Client: At the centre of this site, an arginine on one of the target's helices meets a binder tyrosine and nearby acidic side chains. The target is an ATP-dependent endonuclease from Pseudomonadota, possibly just one domain, and the design is a 69-residue minibinder.

Target: MALAKKIVLVEGPSDEIVFERFFRDMFGKRPMEMGIDVISMRGLSLSRCLEFCAALDKPVAAMRDNDGADPSELRANVEQWLSTGKREVFIGDVAHGQTLEPQLVRHNSEAALRALLGITMAADVDKWMAREKTEAAIRIAGAEATLTPPDYMRRAATFIYG

Starting binder: GPKTKEEQIAELSRLIVVESKELAVLYADEDSYPEGSPGWKVADVIVKAKQESVGMKKFKRYVLQKDLQ

Here is the predicted structure of the unmutated complex.
Amino acid sequence: MALAKKIVLVEGPSDEIVFERFFRDMFGKRPMEMGIDVISMRGLSLSRCLEFCAALDKPVAAMRDNDGADPSELRANVEQWLSTGKREVFIGDVAHGQTLEPQLVRHNSEAALRALLGITMAADVDKWMAREKTEAAIRIAGAEATLTPPDYMRRAATFIYG
Amino acid sequence: GPKTKEEQIAELSRLIVVESKELAVLYADEDSYPEGSPGWKVADVIVKAKQESVGMKKFKRYVLQKDLQ
């Protein structure tokens, strides 16, 4: 973190893995090649992570789950640590689900998910994704085919890329 | 002495197999309840804890495997 020029904050390992792949798909480079450190908050609150990053005065794209709450209210809770064009939080629309996995399901066809992830016709895609979060992320990262990133991740990647 | 990356991957793979079998039993228990029922909710707490354990091991193994490429 201290050596990185820019920071991406994510909630957990699945978010990290998936974001790394989508960033590479969008820009042809890994975040590390652009001086971007992708950091899992690992249970620390977003506000404390952003406070720390603000003290270091680094560009930040933070992402968090909406947990069923209004993204604008969640943003307002951390607004003191944000800075126009430099530090921002990106939160998915509640209509697309509360966490990464429903967001992925909402932005991609069932057929594409089944094919990429190896989900049999006997399995419910939503239930499989909920139960296999890390495995899904790993398979997405390693697949030749790509998925459409959830809008909030696409926006975060574009923001931090600059 | 310190384990090699290959040894760490092998150990994680063994633990993932064991814990995934345990998780399958926990899934079967959860599925025996109507979704959202009190029994389902208790089972789901236990499922979520084991999912986190297995997921972290898979993540650690993934990082080690990438380092060997």

How do they fit together?

Consultant: Every structure and binding change here is computed, with nothing measured in a laboratory. On binder helix 1, Tyr27 lies against that arginine, Arg131, and hydrogen-bonds to its backbone. Glu30 and Asp31 form salt bridges with Arg131, and Asp31 also reaches target Lys127.

On binder helix 2, Lys58 pairs with target Glu132 and Glu135. Phe59 rests on target Pro13 and Ile17, and Tyr62 on target Ile17 and Ile138. Each round edits the template, meaning the best binder so far.

Client: What happens in round 1, with p.Glu30Trp and p.Asp31Glu?

Consultant: Computed binding goes down. Neutral Trp30 only grazes target Arg131, while the longer Glu31 keeps that salt bridge but misses target Lys127. The binder shifts, and Tyr27 loses its hydrogen bond. The starting design remains the template.

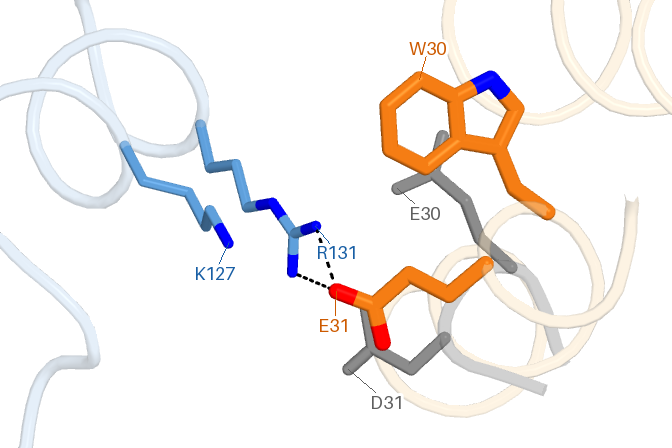
Edits p.Asp31Glu and p.Glu30Trp by target Lys127 and Arg131, with old side chains gray, new ones orange and target residues blue. Dashes in these pictures mark polar contacts in a single prediction; the description keeps to bonds found in a majority of the models.

Client: And p.Glu30Gln with p.Tyr62Phe in round 2?

Consultant: That is a poorer predicted binder. Gln30 trades the salt bridge to target Arg131 for a hydrogen bond. Phe62 covers the same isoleucines without tyrosine's hydroxyl. Either change could be responsible, and neither is kept.

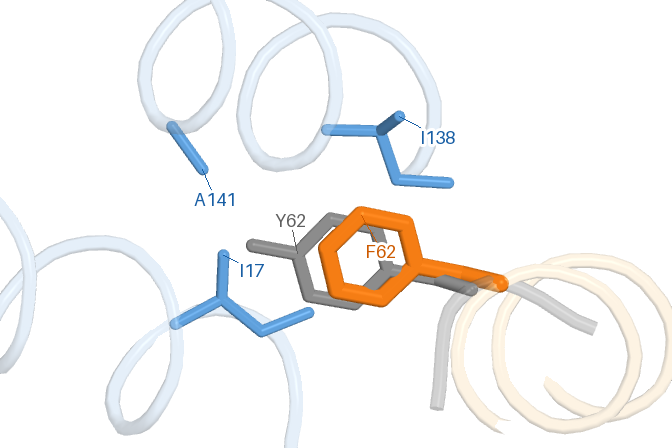
Edit p.Tyr62Phe with target Ile17, Ile138 and Ala141.

Client: Round 3 makes p.Val63Lys and p.Lys66Leu, on helix 2.

Consultant: Computed binding goes up, and both edits enter the template. Val63 has no steady contact, whereas the long, positive Lys63 forms a salt bridge with target Glu16. Position 66 has no lasting contact either way, and binder Met56 now settles against target Pro13 and Arg42. The new charge pair is the likeliest explanation, though it is not tested alone.

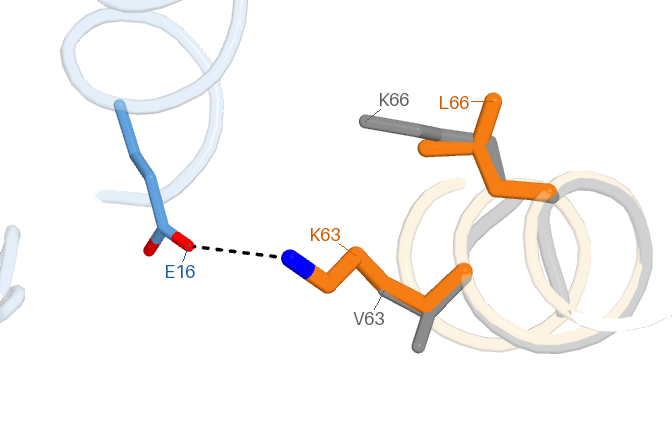
Edits p.Val63Lys and p.Lys66Leu with target Glu16.

Client: How do p.Glu30Val and p.Phe59Asn fare in round 4?

Consultant: They make a poorer predicted binder. Val30 cannot pair with target Arg131. The template's Phe59 spans target Pro13, Glu16 and Ile17, but small, polar Asn59 retains only Pro13, probably a poor cover for this largely nonpolar patch. Binder Met56 loses its contacts too.

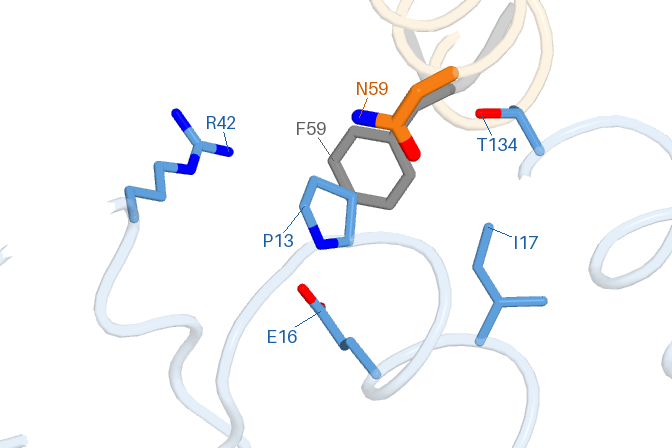
Edit p.Phe59Asn with target Pro13, Glu16 and Ile17.

Client: Round 5 combines p.Tyr27Ile with p.Gln51Trp on helix 2.

Consultant: Computed binding goes down sharply. Ile27 loses tyrosine's hold on target Arg131, although Trp51 leans on that arginine, which Gln51 only brushes. The binder shifts, losing the Asp31 salt bridges and the link from Lys58 to target Glu132. New contacts, Tyr62 with target Ala141 and Lys63 with target Glu20, apparently cannot compensate.

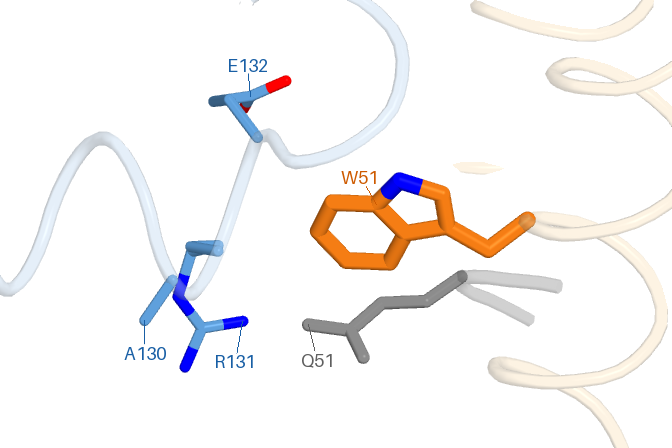
Edit p.Gln51Trp with target Ala130, Arg131 and Glu132.

Client: What about p.Gly55Pro and p.Lys58Ala in round 6?

Consultant: The result is a much poorer predicted binder. Ala58 has neither the reach nor the charge to pair with target Glu132 and Glu135. Pro55 skims target Thr134 as glycine does, but proline may strain helix 2. Binder Tyr27 also loses its hydrogen bond.

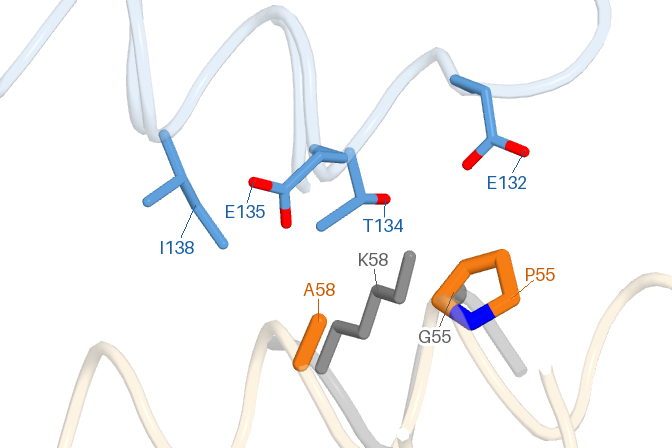
Edits p.Lys58Ala and p.Gly55Pro with target Glu132, Thr134, Glu135 and Ile138.

Client: Round 7 brings p.Glu30His and p.Phe59Tyr.

Consultant: Computed binding stays about level, so the template stands. His30 gives up the salt bridge to target Arg131. Tyr59 preserves the ring's packing and adds a hydrogen bond to target Glu16, while binder Gln51 bonds to the backbone of target Ala130 and Arg131. Gains and losses may cancel.

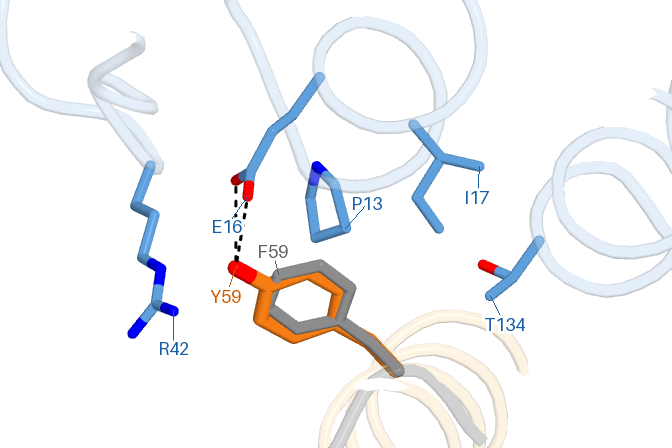
Edit p.Phe59Tyr with target Pro13, Glu16 and Ile17.

Client: And round 8, p.Lys58Met with p.Tyr62Phe?

Consultant: Down goes computed binding, by a large margin. Met58 is long enough to lie on target Thr134 but has no charge for Glu132 and Glu135. Phe62 keeps its packing, while binder Met56 loses its contacts and Phe59 leaves target Glu16. Together with round 6, this suggests that position 58 needs its positive charge.

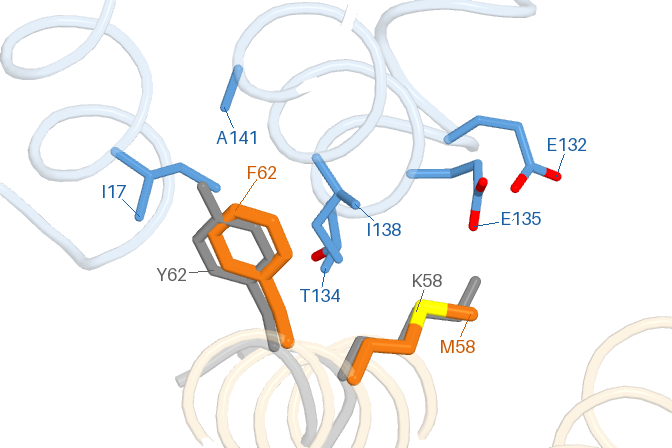
Edits p.Tyr62Phe and p.Lys58Met with target Ile17, Glu132, Thr134, Glu135 and Ile138.

Client: What do p.Glu30Arg and p.Phe59Met do in round 9?

Consultant: They give a far poorer predicted binder. Arg30 puts a positive charge beside target Arg131, probably turning attraction into repulsion. Flexible Met59 keeps target Pro13 and Ile17 but exchanges Glu16 for Thr134. Binder Gln51 gains backbone hydrogen bonds, yet Tyr27 loses its own and Asp31 releases target Lys127.

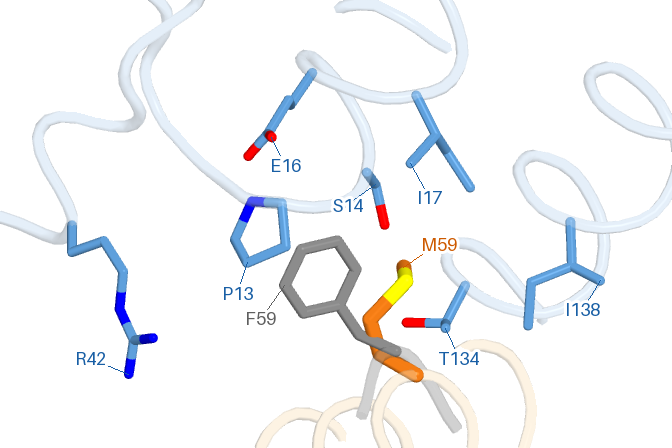
Edit p.Phe59Met with target Pro13, Glu16, Ile17 and Thr134.

Client: Round 10 pairs p.Glu30Ala with p.Phe59Tyr.

Consultant: Computed binding is essentially unchanged, and so is the template. Ala30 loses touch with target Arg131, and Tyr59 again hydrogen-bonds to target Glu16. The Glu30 salt bridge therefore seems expendable, at least when position 59 is tyrosine.

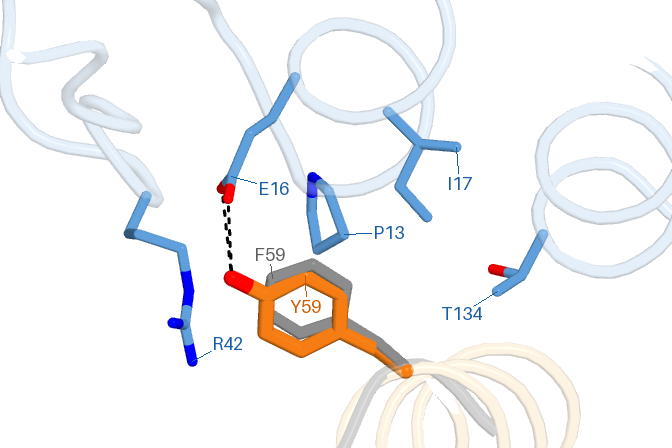
Edit p.Phe59Tyr beside target Pro13, Glu16 and Ile17.

Client: How does round 11 go, with p.Tyr27Leu and p.Asp31Glu?

Consultant: Computed binding goes down steeply. Leu27 scarcely meets target Arg131 and has no hydroxyl to offer its backbone. Glu31, despite keeping the negative charge, holds neither Arg131 nor target Lys127. Geometry appears to matter here as well as charge.

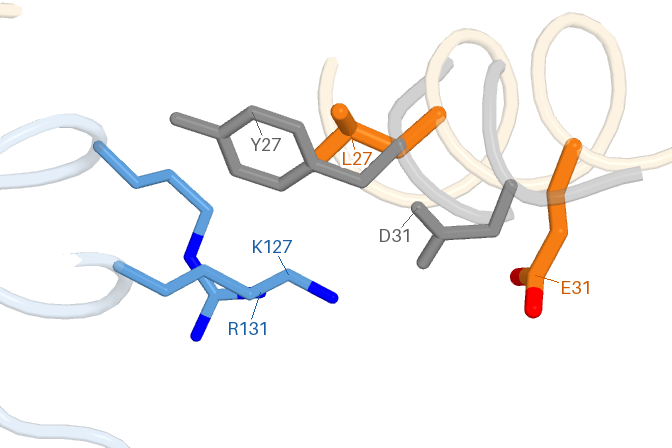
Edits p.Asp31Glu and p.Tyr27Leu with target Lys127 and Arg131.

Client: And p.Tyr27Ile with p.Phe59Val in round 12?

Consultant: This is a much poorer predicted binder. Ile27 again loses target Arg131, and the short Val59 touches target Pro13 and Ile17 but misses Glu16. Binder Asp31 parts from target Lys127, and Lys58 from target Glu132, despite added packing at target Thr134 and Ala141. Branched side chains seem poor substitutes for these rings, though their effects cannot be separated.

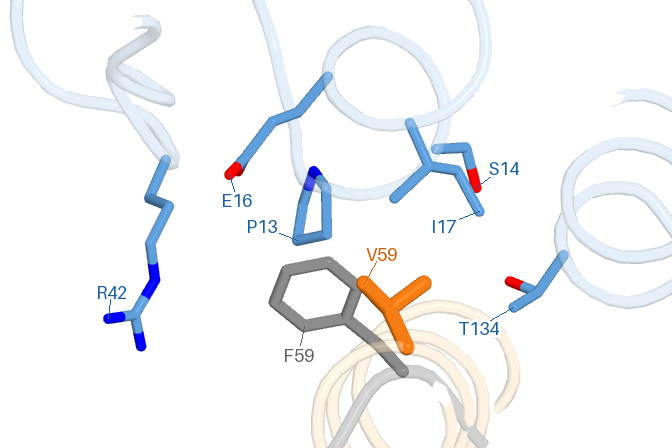
Edit p.Phe59Val with target Pro13, Glu16 and Ile17.

Client: Round 13 has p.Met56Ile and p.Tyr62Phe, both on helix 2.

Consultant: Computed binding goes down. Ile56 lacks methionine's reach to target Pro13 and Arg42. Binder Lys58 loses target Glu132, and Phe59 loses target Glu16. Phe62 packs as tyrosine does, so its contacts do not explain why every pair containing it fares worse.

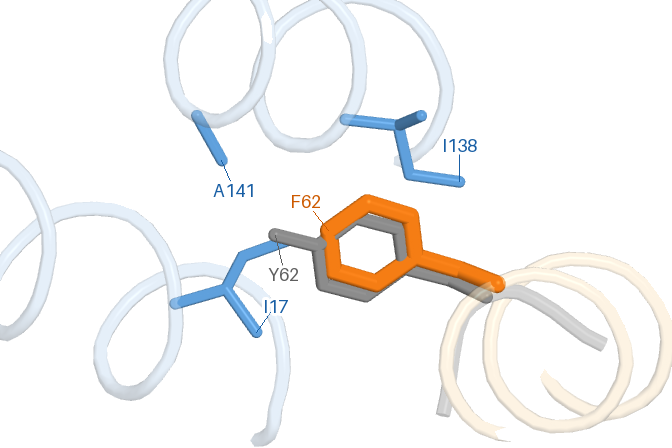
Edit p.Tyr62Phe beside target Ile17, Ile138 and Ala141.

Client: What comes of p.Asp31Glu and p.Lys63Leu in round 14?

Consultant: A far poorer predicted binder comes of them. This time Glu31 keeps the salt bridges to target Lys127 and Arg131, but uncharged Leu63 loses target Glu16. The binder shifts, with Met56 losing its contacts and Phe59 leaving Glu16. That fits a role for Lys63 in securing helix 2, although the longer Glu31 may contribute to the shift.

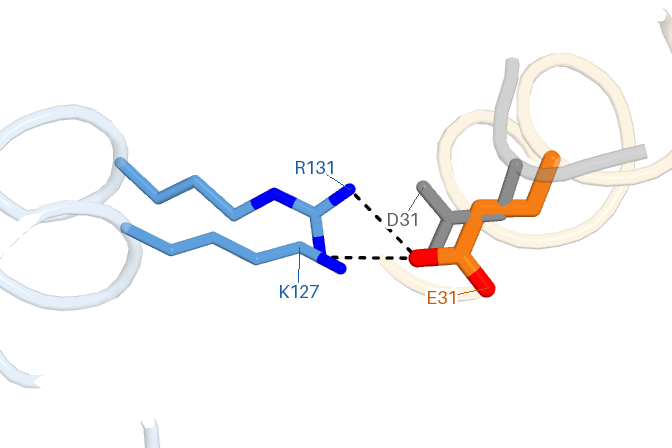
Edit p.Asp31Glu with target Lys127 and Arg131.

Client: Round 15 puts p.Tyr27His with p.Lys63Leu.

Consultant: Computed binding goes down a long way. His27 makes no stable contact in place of tyrosine's with target Arg131. The binder adopts a different pose, with Leu63 away from target Glu16 and against target Ile7, Phe52 and Leu56. That nonpolar packing probably reflects a displaced binder more than a useful new site.

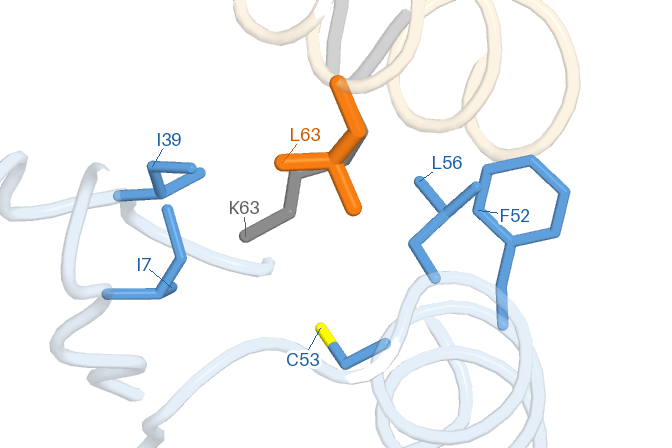
Edit p.Lys63Leu with target Ile7, Phe52 and Leu56, the old binder laid onto the new pose.

Client: And round 16, p.Ala49Pro with p.Phe59Tyr?

Consultant: This is a better predicted binder, and it becomes the template. Tyr59 keeps the packing on target Pro13, Glu16 and Ile17 and adds its hydrogen bond to Glu16, now with binder Glu30 retained. That plausibly explains the gain, even though binder Met56 loses its contacts. Position 49, on helix 2, has no steady target contact before or after, but an indirect effect of proline remains possible.

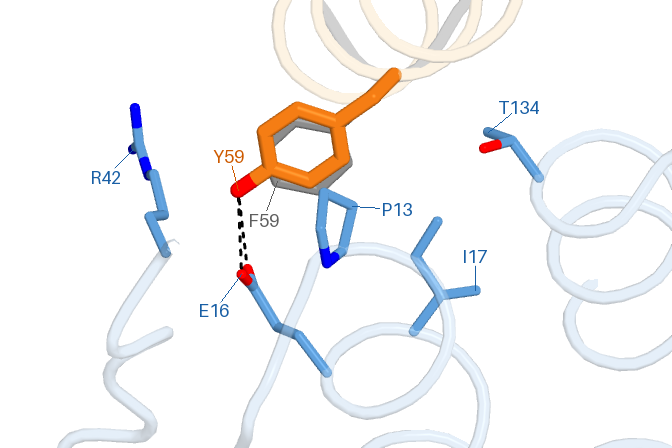
Edit p.Phe59Tyr near target Pro13, Glu16 and Ile17.

Client: Round 17 tries p.Asp31Asn and p.Tyr59Val.

Consultant: Computed binding goes down heavily. Asn31 is about aspartate's size but neutral, and loses target Lys127 and Arg131, while binder Glu30 loses its salt bridge too. Val59 keeps target Pro13 and Ile17 but abandons Glu16. New contacts from binder Gln51 and Met56 do not appear to make up the difference.

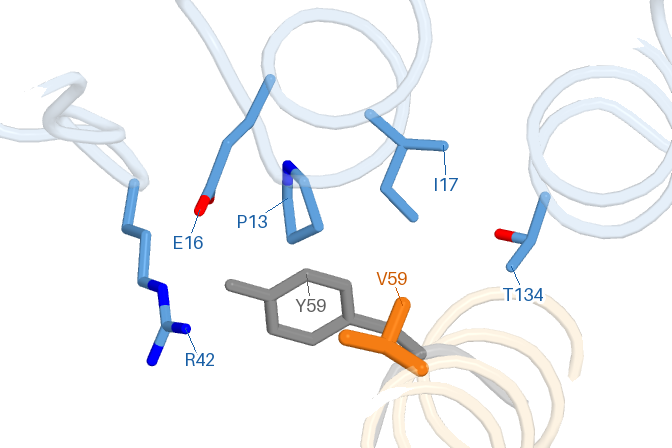
Edit p.Tyr59Val with target Pro13, Glu16 and Ile17.

Client: What about p.Tyr27Gly and p.Asp31Thr in round 18?

Consultant: They yield a much poorer predicted binder. Gly27 has no side chain to lay against target Arg131, and Thr31 has no charge for it or for target Lys127. Neither keeps a steady contact, which probably undoes much of helix 1's grip.

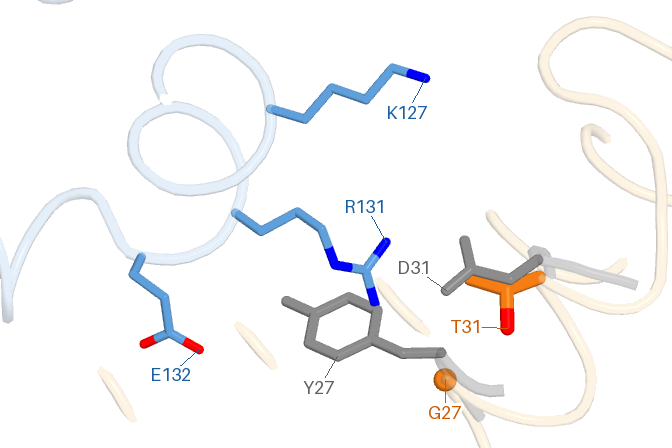
Edits p.Tyr27Gly and p.Asp31Thr with target Lys127, Arg131 and Glu132.

Client: And p.Gln51Trp with p.Tyr59Ser in round 19?

Consultant: Computed binding goes down drastically. The complex cannot be placed reliably, so its contacts cannot be read. Ser59 removes the ring covering target Pro13, Glu16 and Ile17, and Trp51 may crowd target Ala130 and Arg131, but both explanations are conjecture.

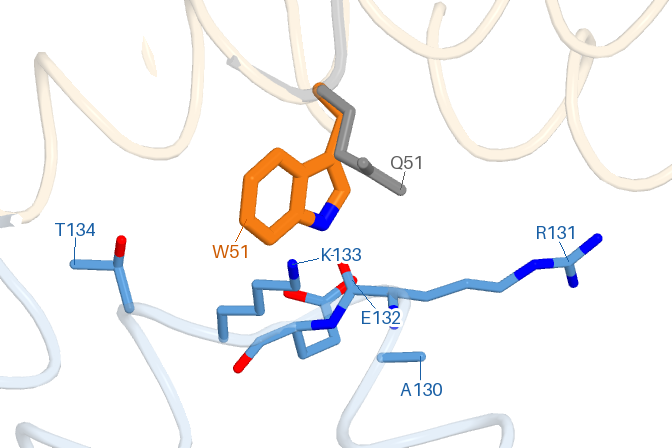
Edit p.Gln51Trp with target Ala130 and Arg131, the variant laid onto the earlier design's pose.

Client: Which design comes out best overall?

Consultant: The template from round 16, carrying p.Ala49Pro, p.Phe59Tyr, p.Val63Lys and p.Lys66Leu. It is a far better predicted binder than the start, with a confidently modelled interface.

Final binder: GPKTKEEQIAELSRLIVVESKELAVLYADEDSYPEGSPGWKVADVIVKPKQESVGMKKYKRYKLQLDLQ

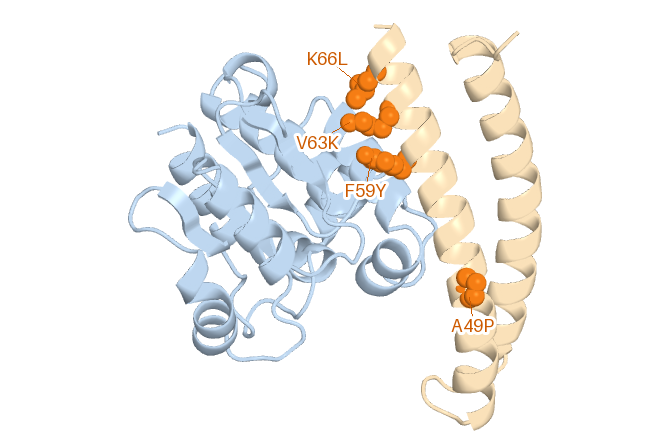
The whole final complex, with the target pale blue, the binder pale orange and side chains that differ from the start as orange spheres.

Client: So what does this target want from a binder?

Consultant: Since every edit comes paired, individual roles are inferred. On helix 1, the predictions favor Tyr27 against target Arg131, with its hydrogen bond to the backbone, and the short, negative Asp31 between target Lys127 and Arg131. Glu30 supports them but seems more replaceable.

On helix 2, they favor positive side chains facing the target's acids: Lys58 at Glu132 and Glu135, and Lys63 at Glu16. Position 59 suits an aromatic ring over target Pro13 and Ile17, preferably tyrosine for its bond to Glu16. Tyr62 is best left on target Ile17 and Ile138.

The predictions argue against replacing Tyr27, lengthening or neutralizing Asp31, removing either lysine's charge, or losing the ring at 59. They also discourage tryptophan at 51, proline at 55, and a positive charge at 30 facing the target's Arg131.